Designing a minibinder against a Bacteroidales RyR domain-containing protein

The starting design is a 67-residue minibinder that lays its first strand alongside a strand of the target, a RyR domain-containing protein from Bacteroidales. The structures and the effects of each sequence change are computed predictions, not measurements.

Target sequence: MKNIDLSKLMLPLELEELKELMAEEVHDTWAASRISEGWRYGTERNDQFKTHPCLVSYNELPEYEKEYDRRTALNTLRLIMDCGFEIKKIR

Starting design: GEQVFVIRDPGNNSDQRDRLLDKLADAAKDSPNDASVFLFEEILEALKEEGKKSDDGLFVFEIRFRS

Predicted starting complex, target first:
């Protein structure tokens, strides 16, 4: 008999789309903040020279970096819904 | 095109909004990375600036994405 943890079920398609959009926004906001502080792309992170390999577009990130952002977005969506709010795509 | 999502408070319950704000503030404080902080701050700003009532009188706010 399989035990199913309902908290791990996939979101409806509309919320999966929202999760992806939020993950991209999280990345873009972080990147913009780093760039405003003088950081730039570099193949390795270097705090002295302010380089970071993730200062690329969201679509250029490795999947494991995208998944980190997606988890952040998912946790935020769960907090919103746990507080009794409804989320709906309207456009 | 632009994608728009609406977050609705169907009960118009200020306790639920306050609870959400508290939970978001706690999550931002305890977050281990800067990306989480940016997302929580964006949601907090949306909650503070303006909701608009829908035609049924519920408090709502919109999150817009360009894609």
């Amino acid at each position: 008999m399989k035990n199913i943890d309902l908290s791990k079920l996939m979101l409806p398609l509309e919320l999966e789309e929202l999760k992806e959009l939020m993950a991209e926004e999280v990345h873009d906001t972080w990147a913009a903040s780093r760039i405003s502080e003088g950081w730039r792309y570099g193949t390795e992170r270097n705090d002295q020279f302010k380089t970071h390999p993730c200062l690329v577009s969201y679509n250029e990130l490795p999947e494991y970096e995208k998944e980190y952002d997606r988890r952040t977005a998912l946790n935020t969506l769960r907090l919103i819904m746990d507080c009794g709010f409804e989320i709906k795509k309207i456009r | 095109g632009e994608q728009v999502f609406v977050i609705r408070d169907p009960g118009n319950n200020s306790d639920q909004r306050d609870r959400l704000l508290d939970k978001l503030a706690d999550a931002a404080k305890d977050s281990p990375n800067d990306a989480s902080v940016f997302l929580f701050e964006e949601i907090l700003e949306a909650l503070k600036e303006e909701g608009k009532k829908s035609d049924d009188g519920l408090f709502v706010f919109e999150i817009r994405f360009r894609s």

The binder's Val4, Val6 and Arg8 form backbone hydrogen bonds along the target's strand, from Glu86 to Arg91. Its Phe5 and Phe65 rest against the target's Leu18 and Leu21, while its Ile7 and Leu20 meet the target's Ile80 and Phe85. The binder's second helix lies across the target's helices near Val26 and Thr76. All substitutions are in the binder, and each candidate is built from the current lead, the best design so far.

1. Changing isoleucine 7 to leucine, arginine 8 to proline and glutamate 62 to phenylalanine is expected to give a weaker binder than the start. No reliable pose emerges. In the starting design, Ile7 touches the target's Ile80, Phe85 and Ile87, and Arg8 pairs with the backbone of its Glu86. Proline has no backbone hydrogen to donate, so it may disrupt that pairing.

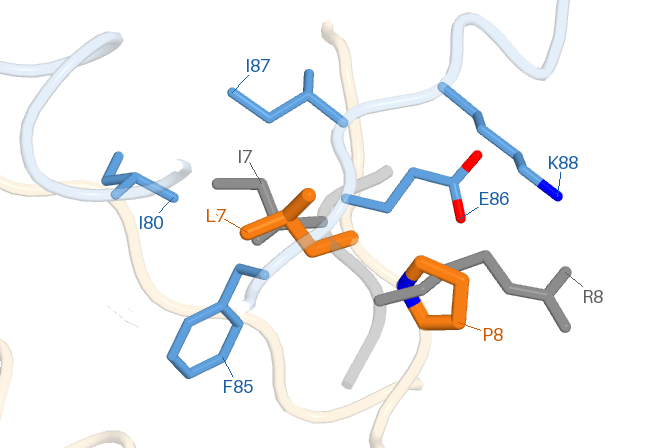
Isoleucine 7 to leucine and arginine 8 to proline near the target's Ile80, Phe85 and Glu86, with old side chains gray, new ones orange and target residues blue. These views use one predicted model apiece and draw its polar contacts as dashes; the discussion ignores those that don't recur across predictions.

2. With alanine 35 to glycine and serine 67 to arginine, the candidate is expected to be a stronger binder and becomes the current lead. Ala35 rested against the target's Val26, whereas Gly35 only grazes its Val26, Thr29 and Trp30. Position 67 has no steady target contact before or after. The binder's Val6 gains contact with the target's Lys88, but these small shifts do not clearly explain the gain.

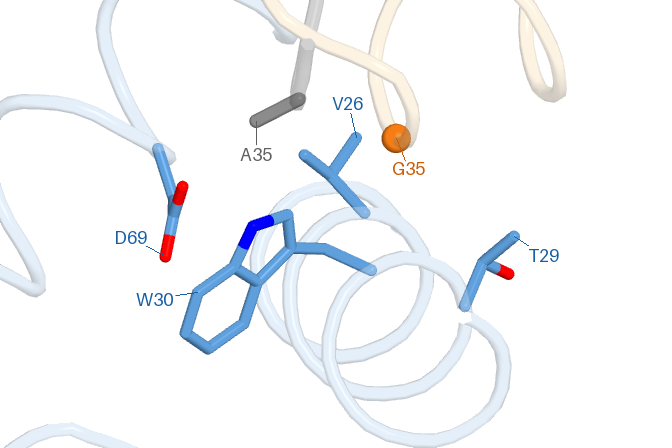
Alanine 35 to glycine, beside the target's Val26, Thr29 and Trp30.

3. Isoleucine 7 to valine, proline 10 to leucine and glutamate 62 to arginine together predict a much weaker binder. The model cannot place it with confidence. Valine shortens a side chain that reached the target's Ile80 and Phe85, leucine replaces a rigid residue beside its Glu86, and arginine reverses a charge near its Ile90. Which change matters is unclear.

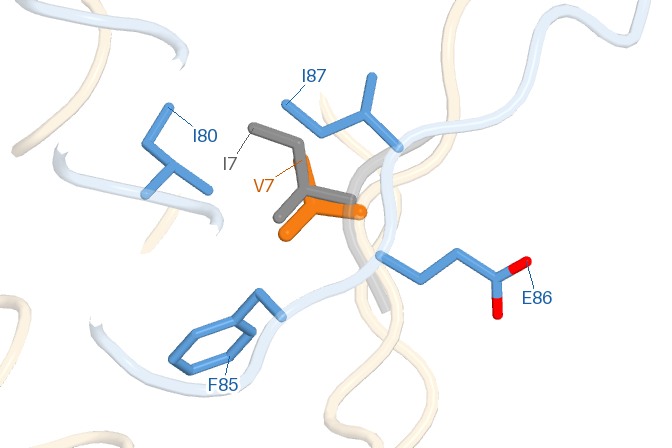
Isoleucine 7 to valine, near the target's Ile80, Phe85 and Ile87.

4. This candidate combines phenylalanine 5 to isoleucine, asparagine 33 to glutamate, serine 36 to threonine and phenylalanine 65 to leucine, and is expected to bind far more weakly. Its pose is uncertain. Asn33 and Ser36 had only marginal contacts, but both phenylalanines covered the target's Leu18 and Leu21. Smaller side chains may leave that hydrophobic patch poorly filled.

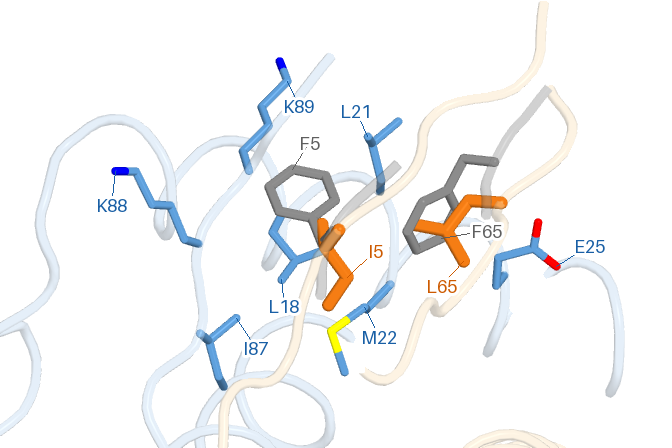
Phenylalanine 5 to isoleucine and phenylalanine 65 to leucine, by the target's Leu18, Leu21 and Met22.

5. Valine 6 to leucine, proline 10 to leucine, aspartate 34 to proline and phenylalanine 40 to tyrosine yield what is expected to be a much stronger binder, and all four carry forward. Pro10 touched only the target's Glu86. Leu10 also meets its Gly84 and Phe85 and forms a backbone hydrogen bond with Gly84, plausibly extending the strand pairing. Leu6 keeps its backbone bond to the target's Lys88, Tyr40 stays against the target's Thr76, and Pro34 has no steady contact. The binder's Arg8 also gains a salt bridge to the target's Glu86. Leu10 appeared in candidate 3 too, so its effect cannot be judged apart from its companions.

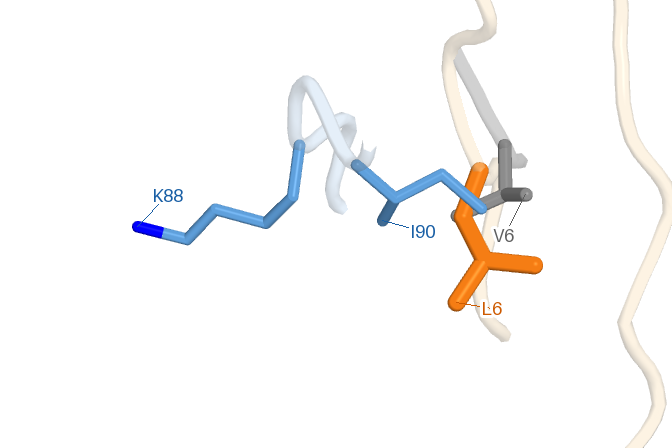
Valine 6 to leucine, beside the target's Lys88 and Ile90.

6. After glutamine 3 to histidine, aspartate 9 to serine and phenylalanine 38 to glycine, the design is expected to be a stronger binder and takes over as the current lead. His3 keeps the glutamine's hydrogen bond to the target's Lys89 and adds one to its Glu17. Ser9 stays against the target's Phe85, without placing a charge beside that ring. Gly38 gives up most of the contact with the target's Glu25, Val26 and Thr29, while the binder's Pro34 now meets the target's Trp30 and Ser33. A large side chain at 38 appears dispensable.

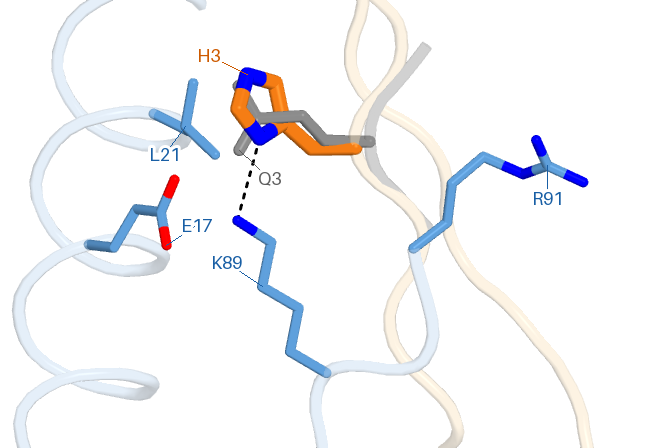
Glutamine 3 to histidine, among the target's Glu17, Leu21 and Lys89.

7. Leucine 10 to isoleucine, lysine 23 to leucine, isoleucine 43 to leucine and phenylalanine 61 to glutamine are expected to make a weaker binder. Ile10 preserves the leucine's contacts, and position 43 remains peripheral. However, Leu23 no longer reaches the target's Cys83, and Gln61 loses the phenylalanine's contact with its Phe85. Thinner hydrophobic cover around those neighbors is a possible cause.

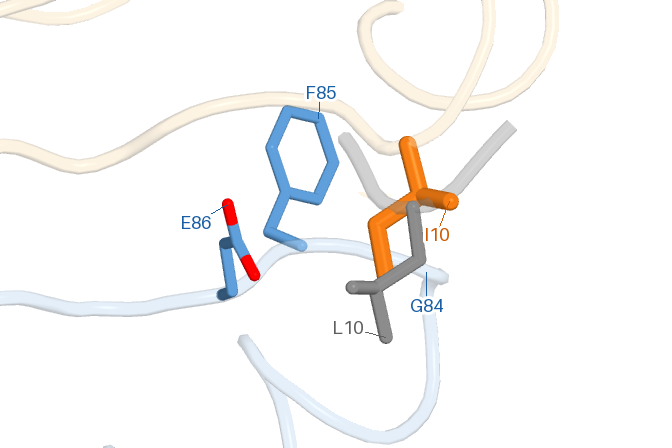
Leucine 10 to isoleucine, alongside the target's Gly84, Phe85 and Glu86.

8. For phenylalanine 5 to glutamate, arginine 17 to glutamate and glutamate 62 to leucine, the prediction is a far weaker binder. There is no dependable pose to inspect. Arg17 and Glu62 only skimmed the target, whereas Phe5 sat among its Leu18, Leu21, Ile87 and Lys89. Putting a charge into such a greasy site is probably costly.

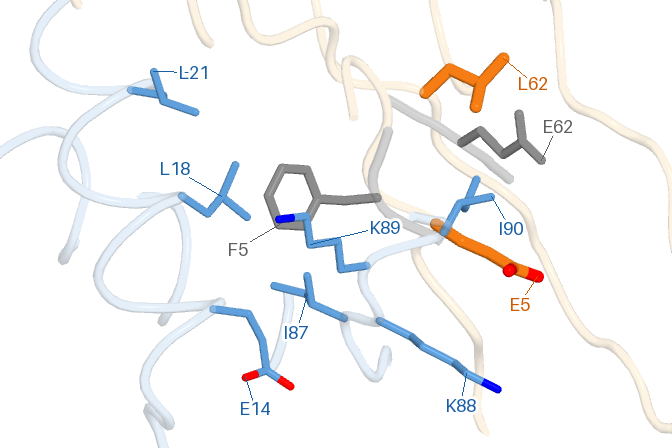
Phenylalanine 5 to glutamate and glutamate 62 to leucine, with the target's Leu18, Leu21, Ile87 and Ile90.

9. The pair leucine 20 to isoleucine and glutamate 62 to histidine is expected to weaken binding sharply. Ile20 still meets the target's Ile80, Cys83 and Phe85, and His62 brushes its Ile90 as the glutamate did, so the contacts explain little. Isoleucine branches close to the backbone and may suit this helix position less well, but the change at 62 could also be responsible.

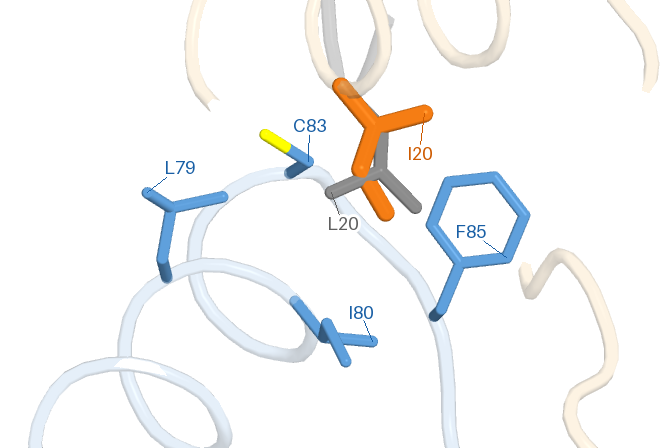
Leucine 20 to isoleucine, facing the target's Ile80, Cys83 and Phe85.

10. Swapping leucine 20 to alanine and phenylalanine 65 to arginine leaves a binder expected to be much weaker. Ala20 keeps the target's Phe85 but loses its Ile80 and Cys83. Phe65 lay across the target's Leu18, Leu21, Met22 and Glu25, while Arg65 just skims its Leu21 and Glu24. Two hydrophobic patches lose cover at once, and new contacts from the binder's Leu21, Leu24 and Ala27 apparently cannot compensate.

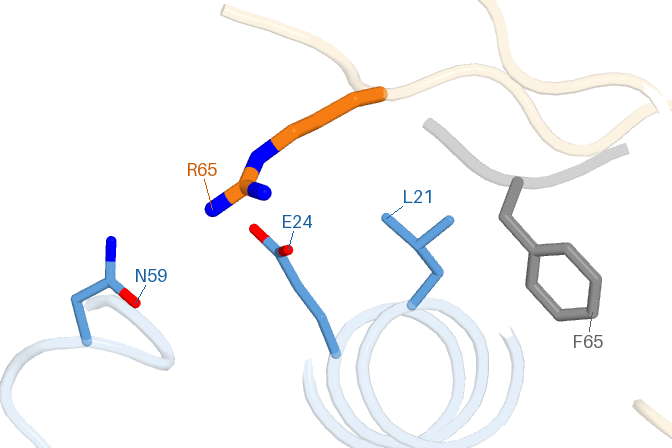
Phenylalanine 65 to arginine near the target's Leu21 and Glu24, with the old binder laid onto the new pose.

11. Next come phenylalanine 5 to histidine and leucine 6 to valine, with a much weaker binder expected. His5 stays near the target's Leu18, Ile87 and Lys89 but loses its Leu21, and the binder's His3 loses its hydrogen bond to the target's Glu17. Val6, the starting residue, keeps the leucine's contacts. The smaller, more polar ring at 5 therefore seems the likelier cause.

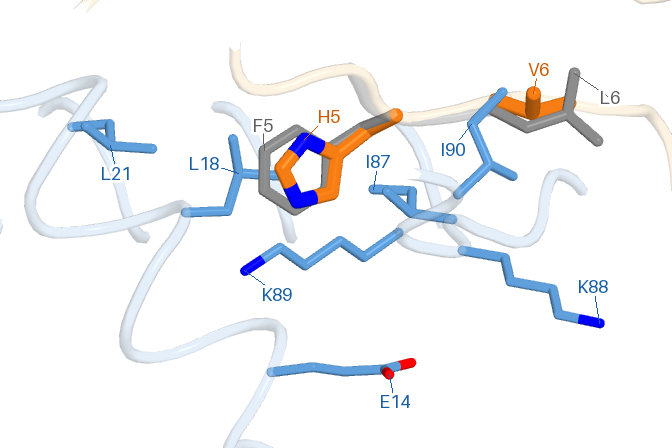
Phenylalanine 5 to histidine and leucine 6 to valine, near the target's Leu18, Leu21, Lys88 and Ile90.

12. A candidate carrying leucine 10 to alanine, glutamine 16 to glutamate, lysine 23 to arginine and tyrosine 40 to aspartate is expected to be a far weaker binder. It finds no convincing placement. In the current lead, Leu10 and Gln16 both touch the target's Phe85, Lys23 lies along its Leu79 and Cys83, and Tyr40 meets its Thr76. Losing two bulky side chains while adding negative charges near these uncharged surfaces may be too disruptive.

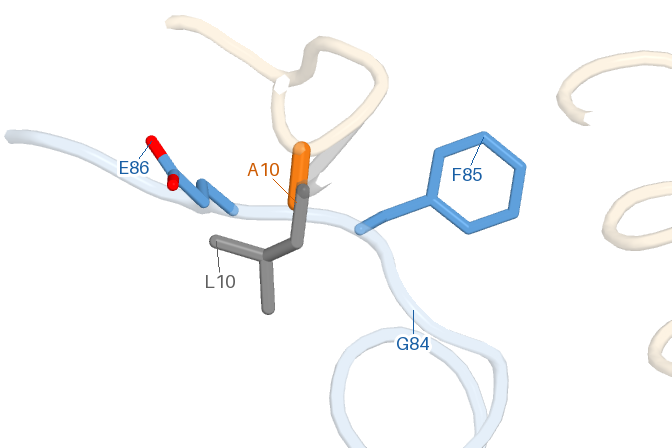
Leucine 10 to alanine, next to the target's Gly84, Phe85 and Glu86.

13. With phenylalanine 5 to alanine, leucine 10 to isoleucine and asparagine 33 to serine, predicted binding falls steeply. Ala5 retains only the target's Leu18, giving up its Leu21, Ile87 and Lys89. Ile10 again matches the leucine's contacts, and Ser33 loses only faint ones. The space left by the missing ring is the most plausible explanation.

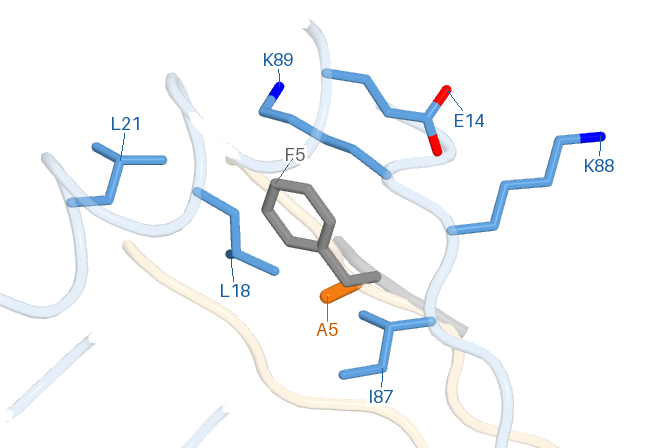
Phenylalanine 5 to alanine, among the target's Leu18, Leu21, Ile87 and Lys89.

14. Arginine 8 to tyrosine, lysine 23 to methionine, glycine 35 to leucine and phenylalanine 65 to threonine add up to a binder expected to be far weaker. The pose is unresolved. Gly35 sat near the target's Val26, Thr29 and Trp30, where leucine may lack room. Threonine is also a small, polar substitute for the ring that covered the target's Leu18, Leu21 and Met22. Neither effect is isolated.

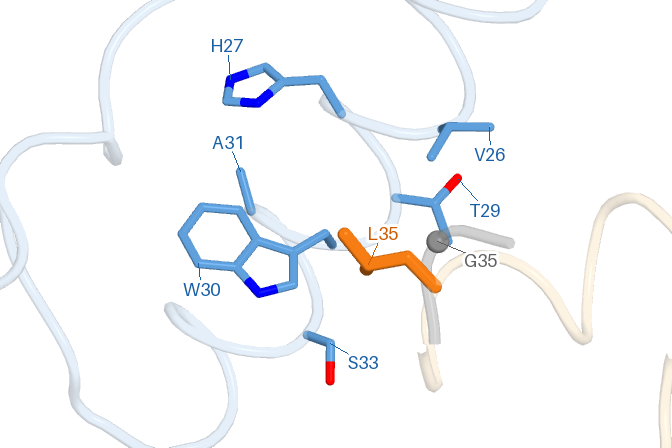
Glycine 35 to leucine near the target's Val26, Thr29 and Trp30, with the variant laid onto the earlier design's pose.

15. Taking valine 4 to methionine, isoleucine 7 to valine and isoleucine 43 to phenylalanine gives an expected weaker binder. Met4 keeps the backbone bonds to the target's Ile90 and Arg91, while Val7 loses its contact with the target's Ile80. Phe43 presses against the target's Met22, Thr76 and Ile80, which the isoleucine only brushed. The added contact brings no net benefit, and the cause of the decline is uncertain.

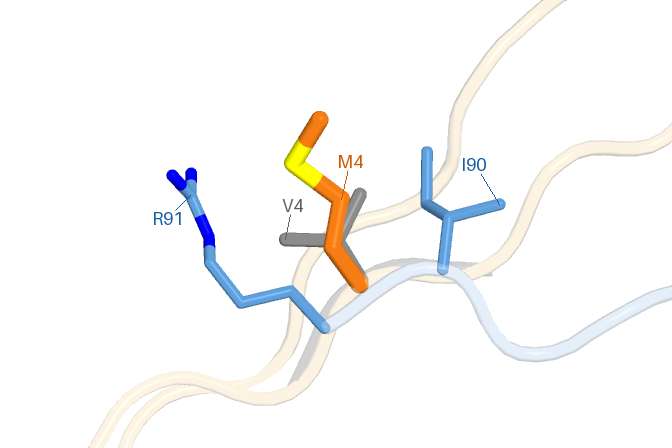
Valine 4 to methionine, beside the target's Ile90 and Arg91.

16. When arginine 8 to tyrosine, leucine 20 to phenylalanine and phenylalanine 65 to tyrosine are combined, a much weaker binder is expected. Tyr8 adds a hydrogen bond to the target's Glu86, Phe20 additionally reaches its Leu79, and Tyr65 keeps the old ring's neighbors. Yet the binder's Leu10 loses its backbone bond to the target's Gly84 and its contact with Phe85. Extra bulk at 20 may displace that loop, and a hydroxyl at 65 may suit the hydrophobic patch poorly.

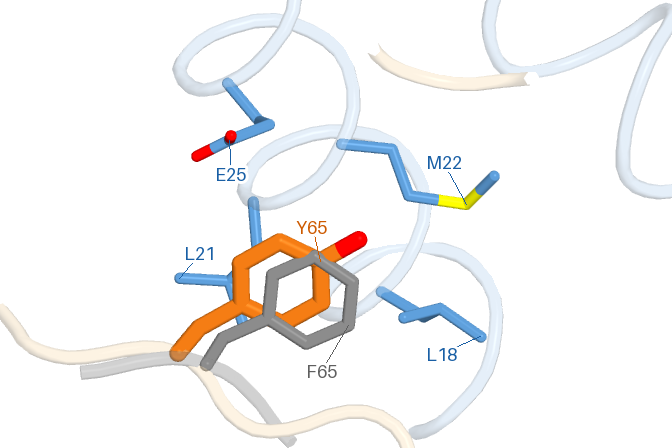
Phenylalanine 65 to tyrosine, against the target's Leu18, Leu21, Met22 and Glu25.

17. Aspartate 15 to glutamate, glutamine 16 to proline and leucine 47 to methionine produce a candidate expected to be a stronger binder, and it becomes the current lead. Positions 15 and 47 have no steady target contact before or after. Pro16 trades the glutamine's hydrogen bond to the target's Gly84 backbone for a snug fit against Gly84, and still touches the target's Phe85. Proline may also steady the beginning of the binder's first helix, though its contribution is not tested alone.

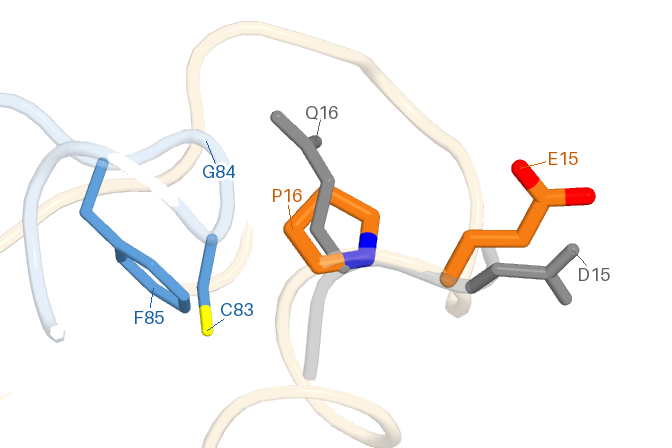
Glutamine 16 to proline and aspartate 15 to glutamate, near the target's Cys83, Gly84 and Phe85.

18. Isoleucine 7 to valine with asparagine 33 to aspartate leaves predicted binding about the same, so the current lead stays. Val7 again loses the target's Ile80 but holds its Phe85 and Ile87, and Asp33 remains at the fringe near its Trp30. Valine seems tolerable here, suggesting that the accompanying substitutions mattered more in candidates 3 and 15, although those were built on earlier leads.

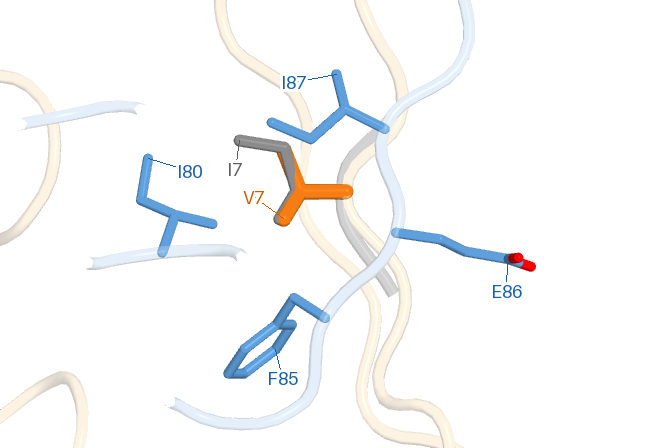
Isoleucine 7 to valine, with the target's Ile80, Phe85 and Ile87.

19. From phenylalanine 5 to leucine, leucine 6 to tyrosine and arginine 67 to threonine, a weaker binder is expected. Tyr6 preserves the contacts with the target's Lys88 and Ile90. Arg67 had come to rest against the target's Leu21 and form a salt bridge with its Glu24, and Thr67 hardly reaches either. The binder's Leu5 and Phe65 also fail to hold the target's Leu21, so uncovering that residue may account for the loss.

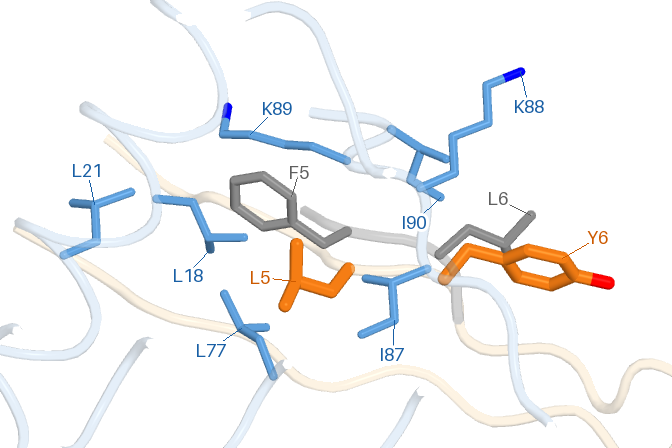
Phenylalanine 5 to leucine and leucine 6 to tyrosine, by the target's Leu18, Leu21, Lys88 and Ile90.

The best design overall is candidate 17, which carries the substitutions from candidates 2, 5, 6 and 17. Its interface is predicted with confidence, and it is expected to be a much stronger binder than the start.

Final design: GEHVFLIRSLGNNSEPRDRLLDKLADAAKDSPNPGSVGLYEEILEAMKEEGKKSDDGLFVFEIRFRR

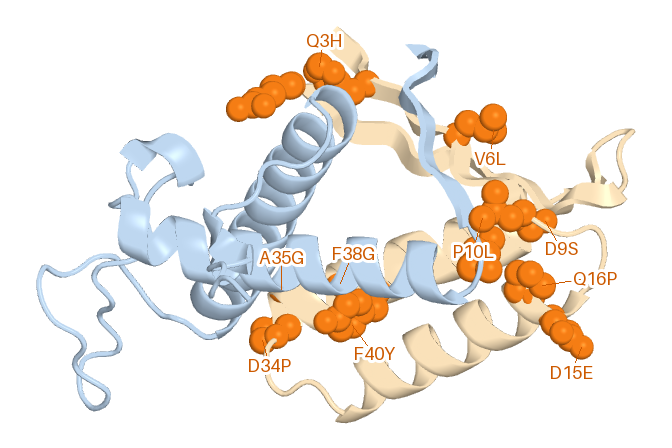
The whole final complex, with the target pale blue, the binder pale orange and side chains that differ from the start as orange spheres.

For this target, the predictions favor a binder strand that pairs with the target's backbone from Gly84 to Arg91, through binder positions 4, 6, 8 and 10. Leucine at 10 extends the pairing where proline did not, and proline at 8 is best avoided. At the edges, the favored design has the binder's His3 hydrogen bonding to the target's Glu17 and Lys89, and its Arg8 and Arg67 forming salt bridges with the target's Glu86 and Glu24.

Two hydrophobic patches appear to carry the rest. The one around the target's Leu18, Leu21 and Met22 favors phenylalanine at binder positions 5 and 65. The one around the target's Ile80, Cys83 and Phe85 favors leucine at 20 and isoleucine or valine at 7, flanked by the binder's Pro16, Lys23 and Phe61. In the binder's second helix, Leu39 and Tyr40 meet the target's Thr76, and glycine serves at 35 and 38.

The predictions argue against smaller, polar or charged replacements at 5 and 65, and against reshaping 20. Every candidate that replaced the binder's Glu62 also fared worse, although its slight contact does not explain why. Because the substitutions always came in groups, these preferences are inferences from recurring patterns.